Engineer: The surface this nanobody covers is a mostly helical patch, with neighbouring loops, on a stress responsive alpha-beta barrel domain-containing protein from Bacillota.

The target sequence is: MIRHIVMWNHKDDFNHEEKVINAQKVKNELESLPQMIDGIISLNVIINPLSTSNREIILNSLFESEDHLQQYQVHPEHVRVSQFVGSVVKDRVCIDFEVDE

The starting nanobody is: QVQLQESGGGLVQAGGSLRLSCAASGYSFEKLDNAWYRQAPGKEREFVAAITNSDTALYADSVKGRFTISRDNAKNTVYLQMNSLKPEDTAVYYCAAVLGTRRDLDVYWGQGTQVTVSS

In silico complex, binder last:
């Protein structure tokens, strides 16, 4: 199985209330993808991390295989969602690694 | 910067075939995932097919069994073989490349090629 972890900060262009709305939409859109895309074992978005964090929005996802992660990246529903996410976030970091059950 | 150029569109009778090509440049082709989208007049752009850099293909339900996406790394080219064409397949066909970068997931688009299927 593949763990796919992505983290972002909010873009600076938004006030506090806009950031709350943006973060909720990021969470809702990304968490809708397991219903549409095969091979997602779990997908969770954290929008209120603890104050010790140096990132503000976290995707924690698990995929059946590396091939399913690749299919996810190119899937039209993921492409649609990633365009919105990219419009409201910055400072993307991403770590992908193999996990055993 | 990824650059994409489509070719192979044209006029064809219903039941006929066309092969679209998309030449990619400006990045390591073997690292790209590729897709075809289409847009008919007055409609939103819709997904047709995608292929990963490991040759796994995805298809829209409307084209399964009729269209085949493929890639040739030696030519830096993605193909869409379209068989059993219907008037409903009439659209501008766009090649897309998907590239995960350190900063963003980027989607790059070609200029499009017209496919017209006459009844």
């Amino acid at each position: 199985m593949i763990r796919h972890i992505v983290m972002w900060n909010h873009k600076d262009d938004f006030n506090h209330e806009e950031k709350v709305i943006n973060a909720q939409k990021v969470k809702n859109e990304l968490e809708s993808l397991p219903q549409m895309i095969d091979g997602i074992i779990s997908l969770n978005v954290i929008i209120n991390p603890l104050s010790t964090s140096n990132r503000e929005i976290i995707l924690n996802s698990l995929f059946e295989s590396e091939d399913h992660l690749q299919q996810y990246q190119v899937h039209p529903e993921h492409v649609r969602v990633s365009q919105f996410v990219g419009s409201v976030v910055k400072d993307r970091v991403c770590i992908d690694f193999e996990v055993d059950e | 910067q990824v650059q994409l150029q489509e070719s192979g569109g044209g006029l064809v009778q219903a039941g006929g075939s066309l092969r679209l090509s998309c030449a990619a440049s400006g990045y390591s082709f073997e690292k790209l995932d590729n897709a075809w989208y289409r847009q008919a007049p007055g409609k939103e752009r819709e997904f047709v097919a995608a292929i990963t850099n490991s040759d796994t293909a995805l298809y829209a339900d409307s084209v399964k069994g009729r269209f085949t996406i493929s890639r040739d790394n030696a030519k830096n080219t993605v193909y869409l073989q379209m068989n059993s064409l219907k008037p409903e397949d009439t659209a501008v066909y766009y090649c897309a490349a998907v590239l995960g970068t350190r900063r963003d997931l980027d989607v790059y688009w070609g200029q499009g090629t017209q496919v017209t299927v006459s009844s």

Analyst: The binder's CDR2 lies against target D67, Q70, Q71, V74 and H75, while its CDR3 reaches target H78, S82 and R92. Numbering is sequential along each chain, with no antibody scheme. All structures and binding effects here are computed predictions, not experimental findings.

Engineer: Binder T56 hydrogen-bonds to target D67 and rests against D67 and Q71. What happens to binding if we go with T56N?

Analyst: Predicted binding is roughly unchanged, so T56 stays. The asparagine bonds to target Q70 instead, while binder N53 loses its own bond there. The gains and losses probably cancel.

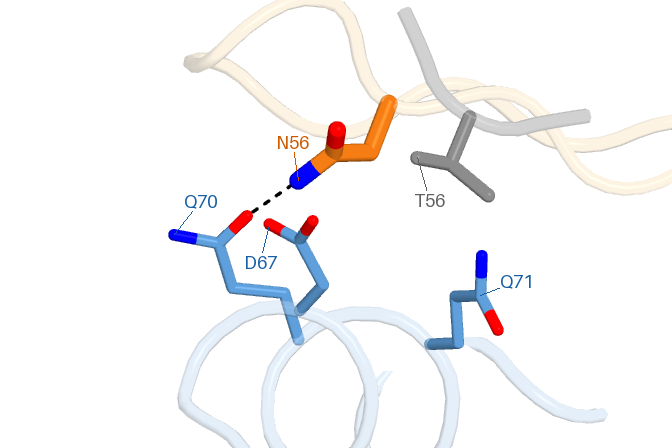
T56N is shown with the old side chain in gray, the new one in orange and target D67, Q70 and Q71 in blue. The close-ups each come from a single predicted structure, whose polar contacts are dashed; a bond that most other predictions lack is treated as absent in the text.

Engineer: Binder T52 contacts target Q70 and Q71, and binder D104 only grazes target R92. How would you classify the effect of T52S/D104A on binding?

Analyst: Decreased, in the prediction, so neither is kept. The mutant has no reliable bound arrangement, and the two effects can't be separated.

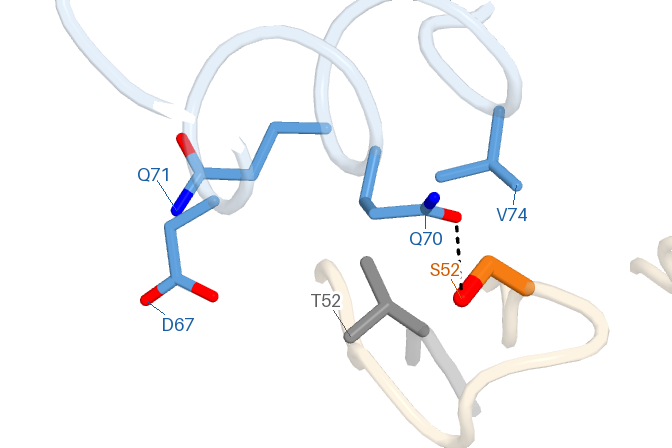
T52S is shown with target D67, Q70, Q71 and V74.

Engineer: What is the expected outcome of T52N, at that same spot against target Q70 and Q71?

Analyst: Probably greatly diminished binding, so we keep threonine. No trustworthy pose emerges, though a longer, polar amide may fit poorly so close to the helix.

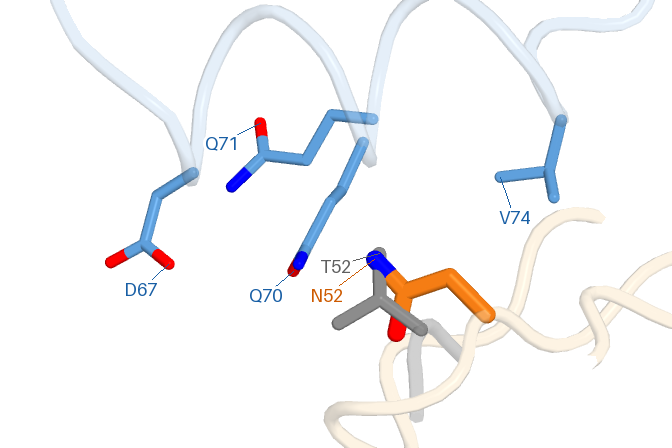
T52N is shown beside target D67, Q70, Q71 and V74.

Engineer: Binder S54 hydrogen-bonds to target Q70. Is S54Y tolerated without loss of affinity?

Analyst: No, predicted affinity falls, and serine stays. The mutant's placement is uncertain, but a bulky ring may be unable to reproduce serine's short-range bond.

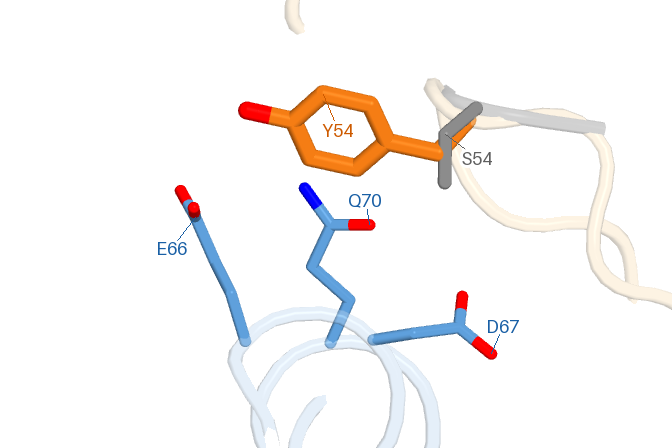
S54Y is laid onto the earlier design's pose, near target E66, D67 and Q70.

Engineer: Back to binder T56, with its bond to target D67 and contact with Q71. Can I order T56V without worrying about losing binding?

Analyst: Yes, binding is predicted to improve, making this the best design so far. Valine swaps the hydroxyl for a methyl and settles against target Q70 and Q71 as the pose shifts. Binder T52 takes over bonding to target Q70 from binder N53 and S54, and reaches target V74. The backbone of binder A57 also bonds to target Q71. This reseating probably outweighs the lost bonds.

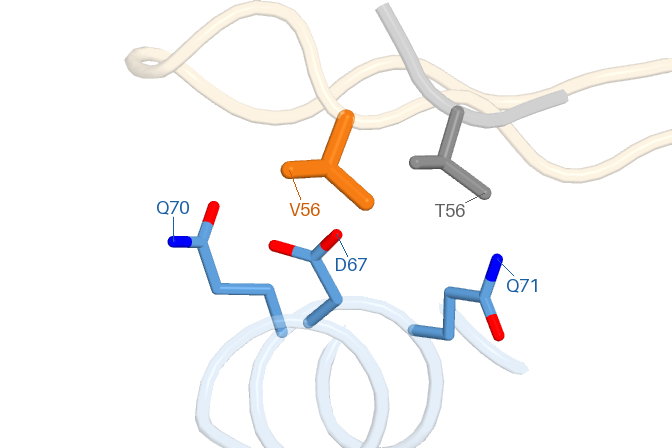
T56V is shown with target D67, Q70 and Q71.

Engineer: In CDR3, binder L105 now leans on target S82. Would L105N tighten or loosen the grip?

Analyst: Neither, according to the prediction, so leucine stays. Asparagine touches target G86 instead, apparently trading one modest contact for another.

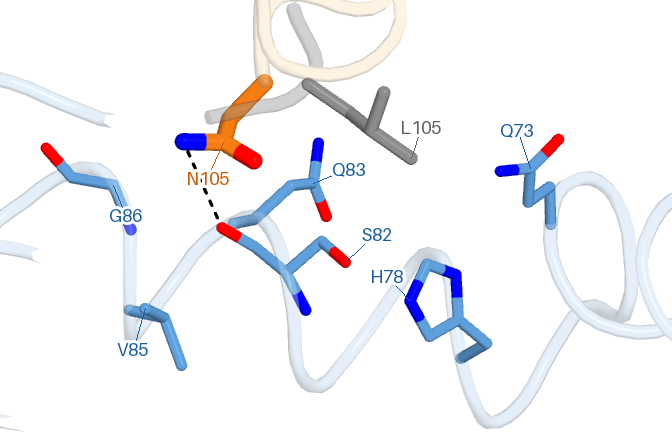
L105N is shown with target residues including H78, S82, Q83 and G86.

Engineer: Binder G100, also in CDR3, has no lasting target contact. What happens if we go with G100Q?

Analyst: Predicted binding improves, and G100Q joins T56V. The glutamine only brushes target Q73 and R92, so contacts don't explain the gain. Replacing a flexible glycine might steady the loop.

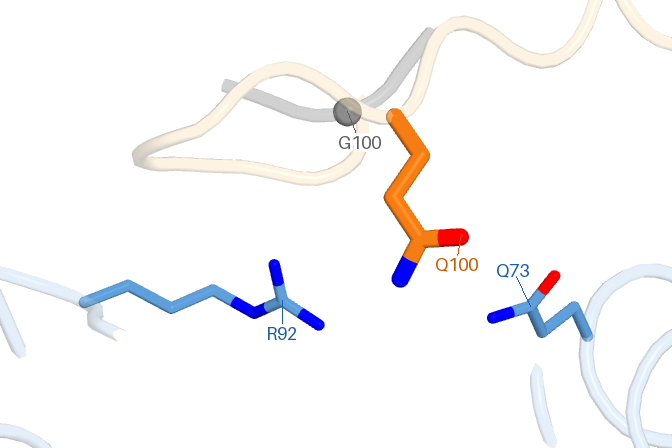
G100Q is shown near target Q73 and R92.

Engineer: Binder S54 now just skims target Q70, while binder V56 sits against Q70 and Q71. Is binding increased, decreased or unchanged by S54L/V56Y?

Analyst: Sharply decreased in the model, so both are dropped. The leucine still hardly reaches target Q70, the tyrosine lies against D67 and Q70, and binder A57 loses its backbone bond to target Q71. Extra bulk may unseat CDR2, though neither substitution can be blamed alone.

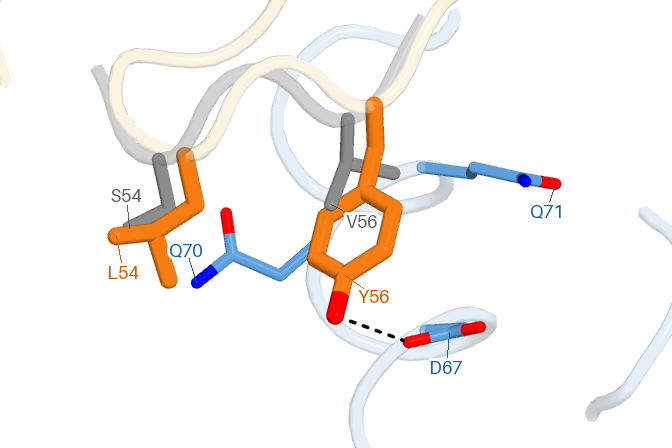
S54L/V56Y is shown with target D67, Q70 and Q71.

Engineer: Binder L58 contacts target H75, and binder R103 lightly touches target R92. What is the expected outcome of L58T/R103N?

Analyst: Much weaker predicted binding, so neither carries forward. There is no dependable pose to inspect. Losing leucine's nonpolar reach could matter, but so could removing the arginine.

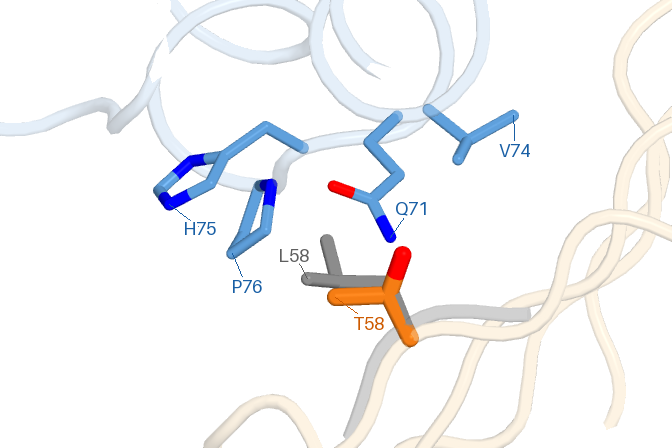
L58T is laid onto the earlier design's pose, beside target Q71, V74, H75 and P76.

Engineer: Binder T52 now bonds to target Q70 and nestles against Q70 and V74. Is T52S alone tolerated without loss of affinity?

Analyst: No, modelled affinity drops, so T52 remains. Serine keeps the hydrogen bond but loses the packing on both residues. Perhaps a hydroxyl here is worth taking out of water only when nonpolar contact comes with it.

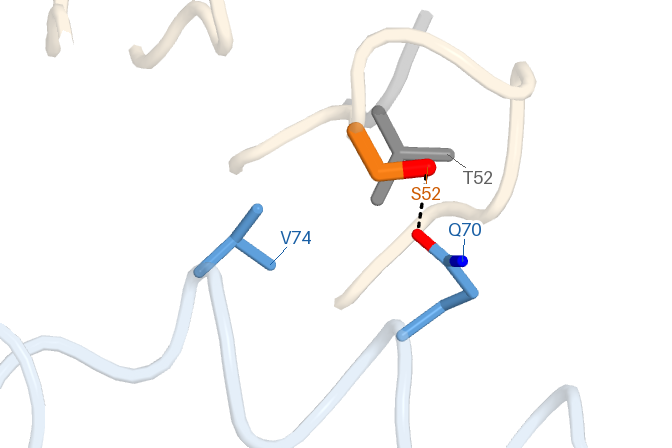
T52S is shown with target Q70 and V74.

Engineer: Binder D55 makes no consistent target contact, and binder L105 touches target S82. Can I order D55G/L105F without worrying about binding?

Analyst: Yes, binding is expected to improve, and both enter the best design so far. The glycine stays out of contact, while the phenylalanine spans target V79, S82 and Q83. Binder S54 regains its bond to target Q70, and binder L58 picks up target Q71 and V74, although binder V56 leaves Q71. A broad ring plausibly suits this helical face, but glycine may also help CDR2 settle, so the credit belongs to the pair.

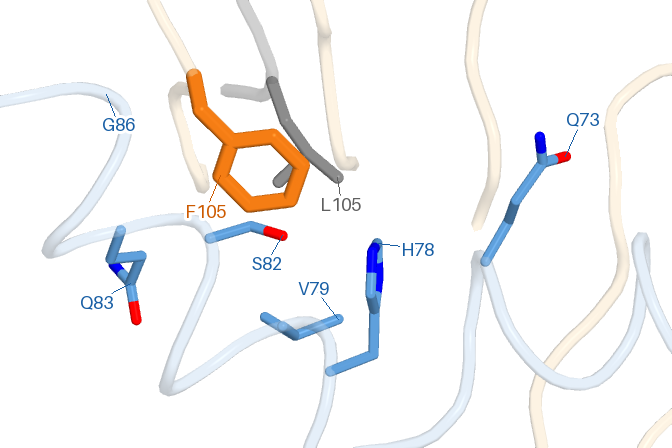
L105F is shown with target residues including V79, S82 and Q83.

Engineer: With binder F105 across target V79, S82 and Q83, would F105Y tighten or loosen the grip?

Analyst: Loosen it, by the prediction, so phenylalanine stays. Tyrosine touches the same residues, leaving the loss unexplained by contacts. Its hydroxyl may give up water without finding a partner.

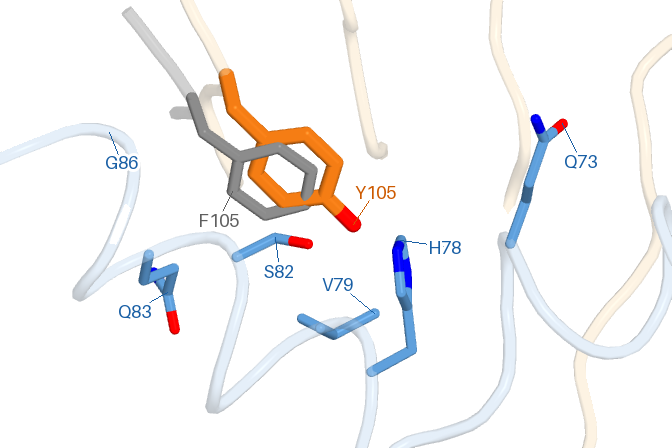
F105Y is shown among target residues including V79, S82 and Q83.

Engineer: Binder V56 rests on target Q70, and binder F105 still covers target V79, S82 and Q83. What happens with V56Y/F105Q?

Analyst: Predicted binding gets much weaker, and the mutant is set aside. The pose moves, with the tyrosine against target Q71 and the glutamine over at R92. Binder V107 reaches target V79, but binder T52 and A57 lose their hydrogen bonds. Both mutants containing V56Y fare badly, which suggests crowding there, though neither isolates it.

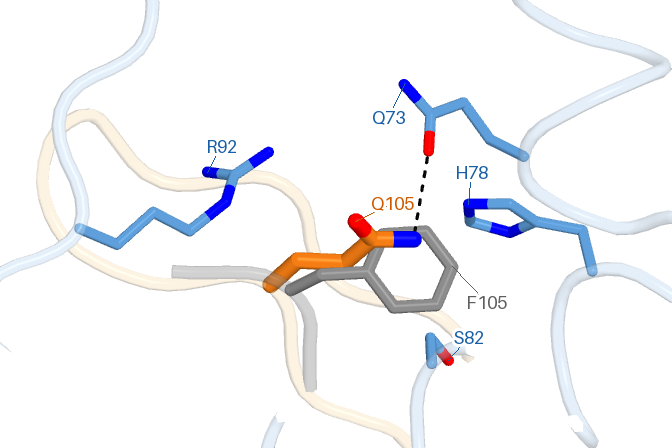
F105Q is shown with the old binder laid onto the new pose, near target Q73, H78, S82 and R92.

Engineer: Binder A50 sits against target V74. How would you classify the effect of A50V?

Analyst: Greatly decreased binding is predicted, so alanine stays. Valine still touches target V74, but the binder shifts. New contacts form at target Q73, and binder N53 bonds to target Q70. Meanwhile, binder T52 loses its Q70 bond and V74 contact, and binder V56 comes off Q70. The added methyls probably wedge apart a close fit.

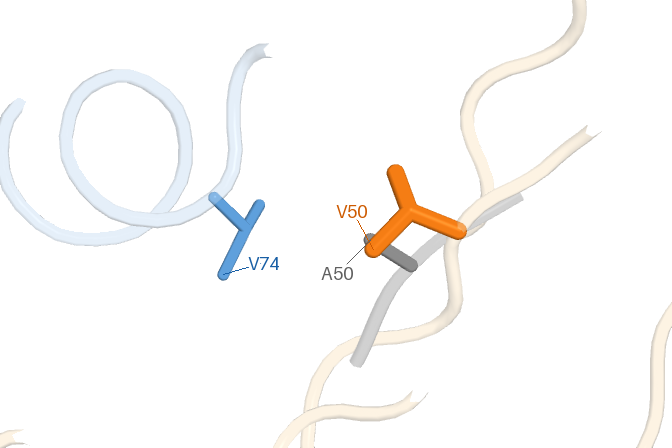
A50V is shown beside target V74.

Engineer: Binder V98, in CDR3, only just reaches target V79. What is the expected outcome of V98L?

Analyst: Improved binding is predicted, and this becomes the best design so far. Leucine meets both target V74 and V79, and binder V56 gains contact with target D67. The longer side chain likely fills a nonpolar gap that valine leaves open.

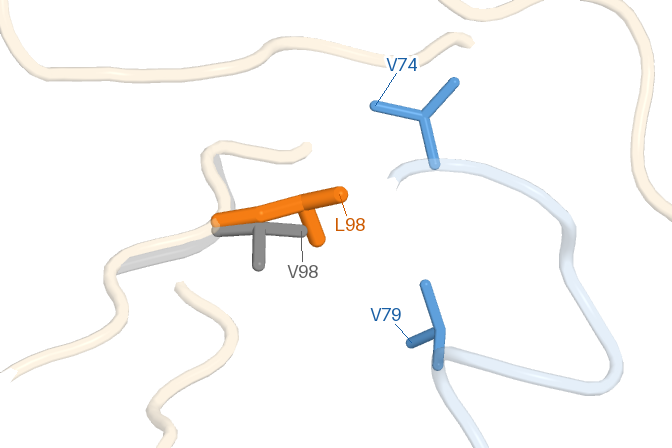
V98L is shown with target V74 and V79.

Engineer: In that design, binder T52 still bonds to target Q70 and contacts Q70 and V74. Is T52A tolerated without loss of affinity?

Analyst: Yes, with predicted affinity about unchanged, so T52 is retained. Alanine scarcely touches either residue. Binder V56 gains target Q71, while binder L58 loses target V74. Threonine's contacts therefore look dispensable here, despite the serine result. Alanine has no hydroxyl to bury, and binder L98 may now compensate, but the different backgrounds leave this unsettled.

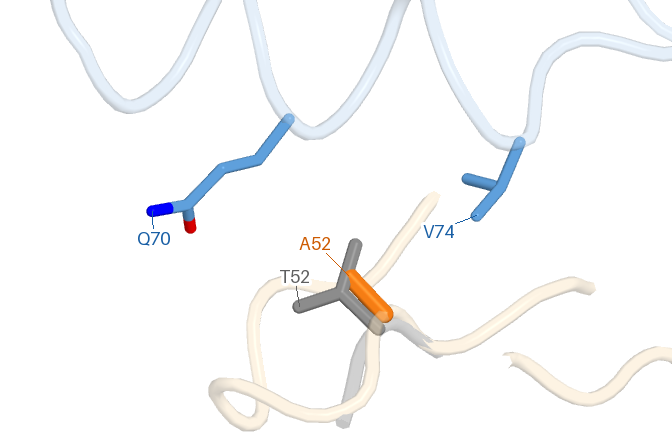
T52A is shown with target Q70 and V74.

Engineer: Which design comes out best overall?

Analyst: The one carrying D55G/T56V/V98L/G100Q/L105F. It is predicted to bind far better than the start, with a confidently modelled interface.

Its sequence is: QVQLQESGGGLVQAGGSLRLSCAASGYSFEKLDNAWYRQAPGKEREFVAAITNSGVALYADSVKGRFTISRDNAKNTVYLQMNSLKPEDTAVYYCAALLQTRRDFDVYWGQGTQVTVSS

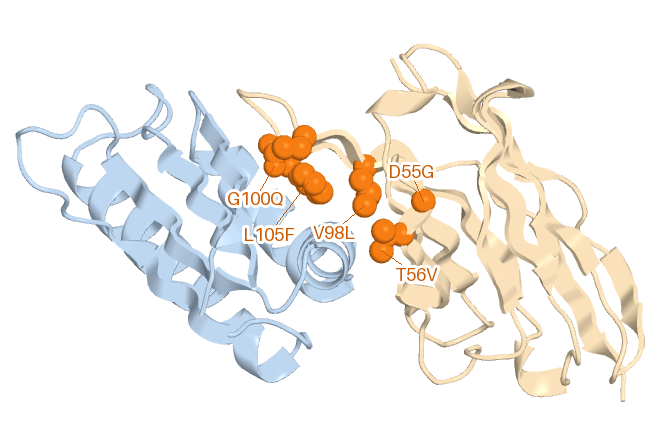
The whole final complex is shown with the target in pale blue, the binder in pale orange and side chains that differ from the start as orange spheres.

Engineer: So what does this target want from a binder?

Analyst: The predictions favor closely fitted nonpolar cover around target V74 and V79. On the binder, that means a small alanine at 50, a longer leucine at 98, phenylalanine at 105 and probably leucine at 58. Binder D33 and F47 add contacts with target V74 and P76, respectively.

Along target Q70 and Q71, they favor a compact CDR2, with valine at 56 and hydrogen bonds from T52, S54 and the A57 backbone, although alanine also serves at 52 in the final design. In CDR3, they prefer glutamine to glycine at 100, where it ends up against target R92. The final model also pairs the backbone of binder R102 with target D91 and R92, and has a salt bridge from binder D104 to target K11, though no mutant isolates either.

They argue against valine at binder position 50, serine or asparagine at 52, and tyrosine at 54, 105 and, less certainly, 56. Added size appears to help where CDR3 can reach more of the helix, and to hurt where CDR2 already sits close.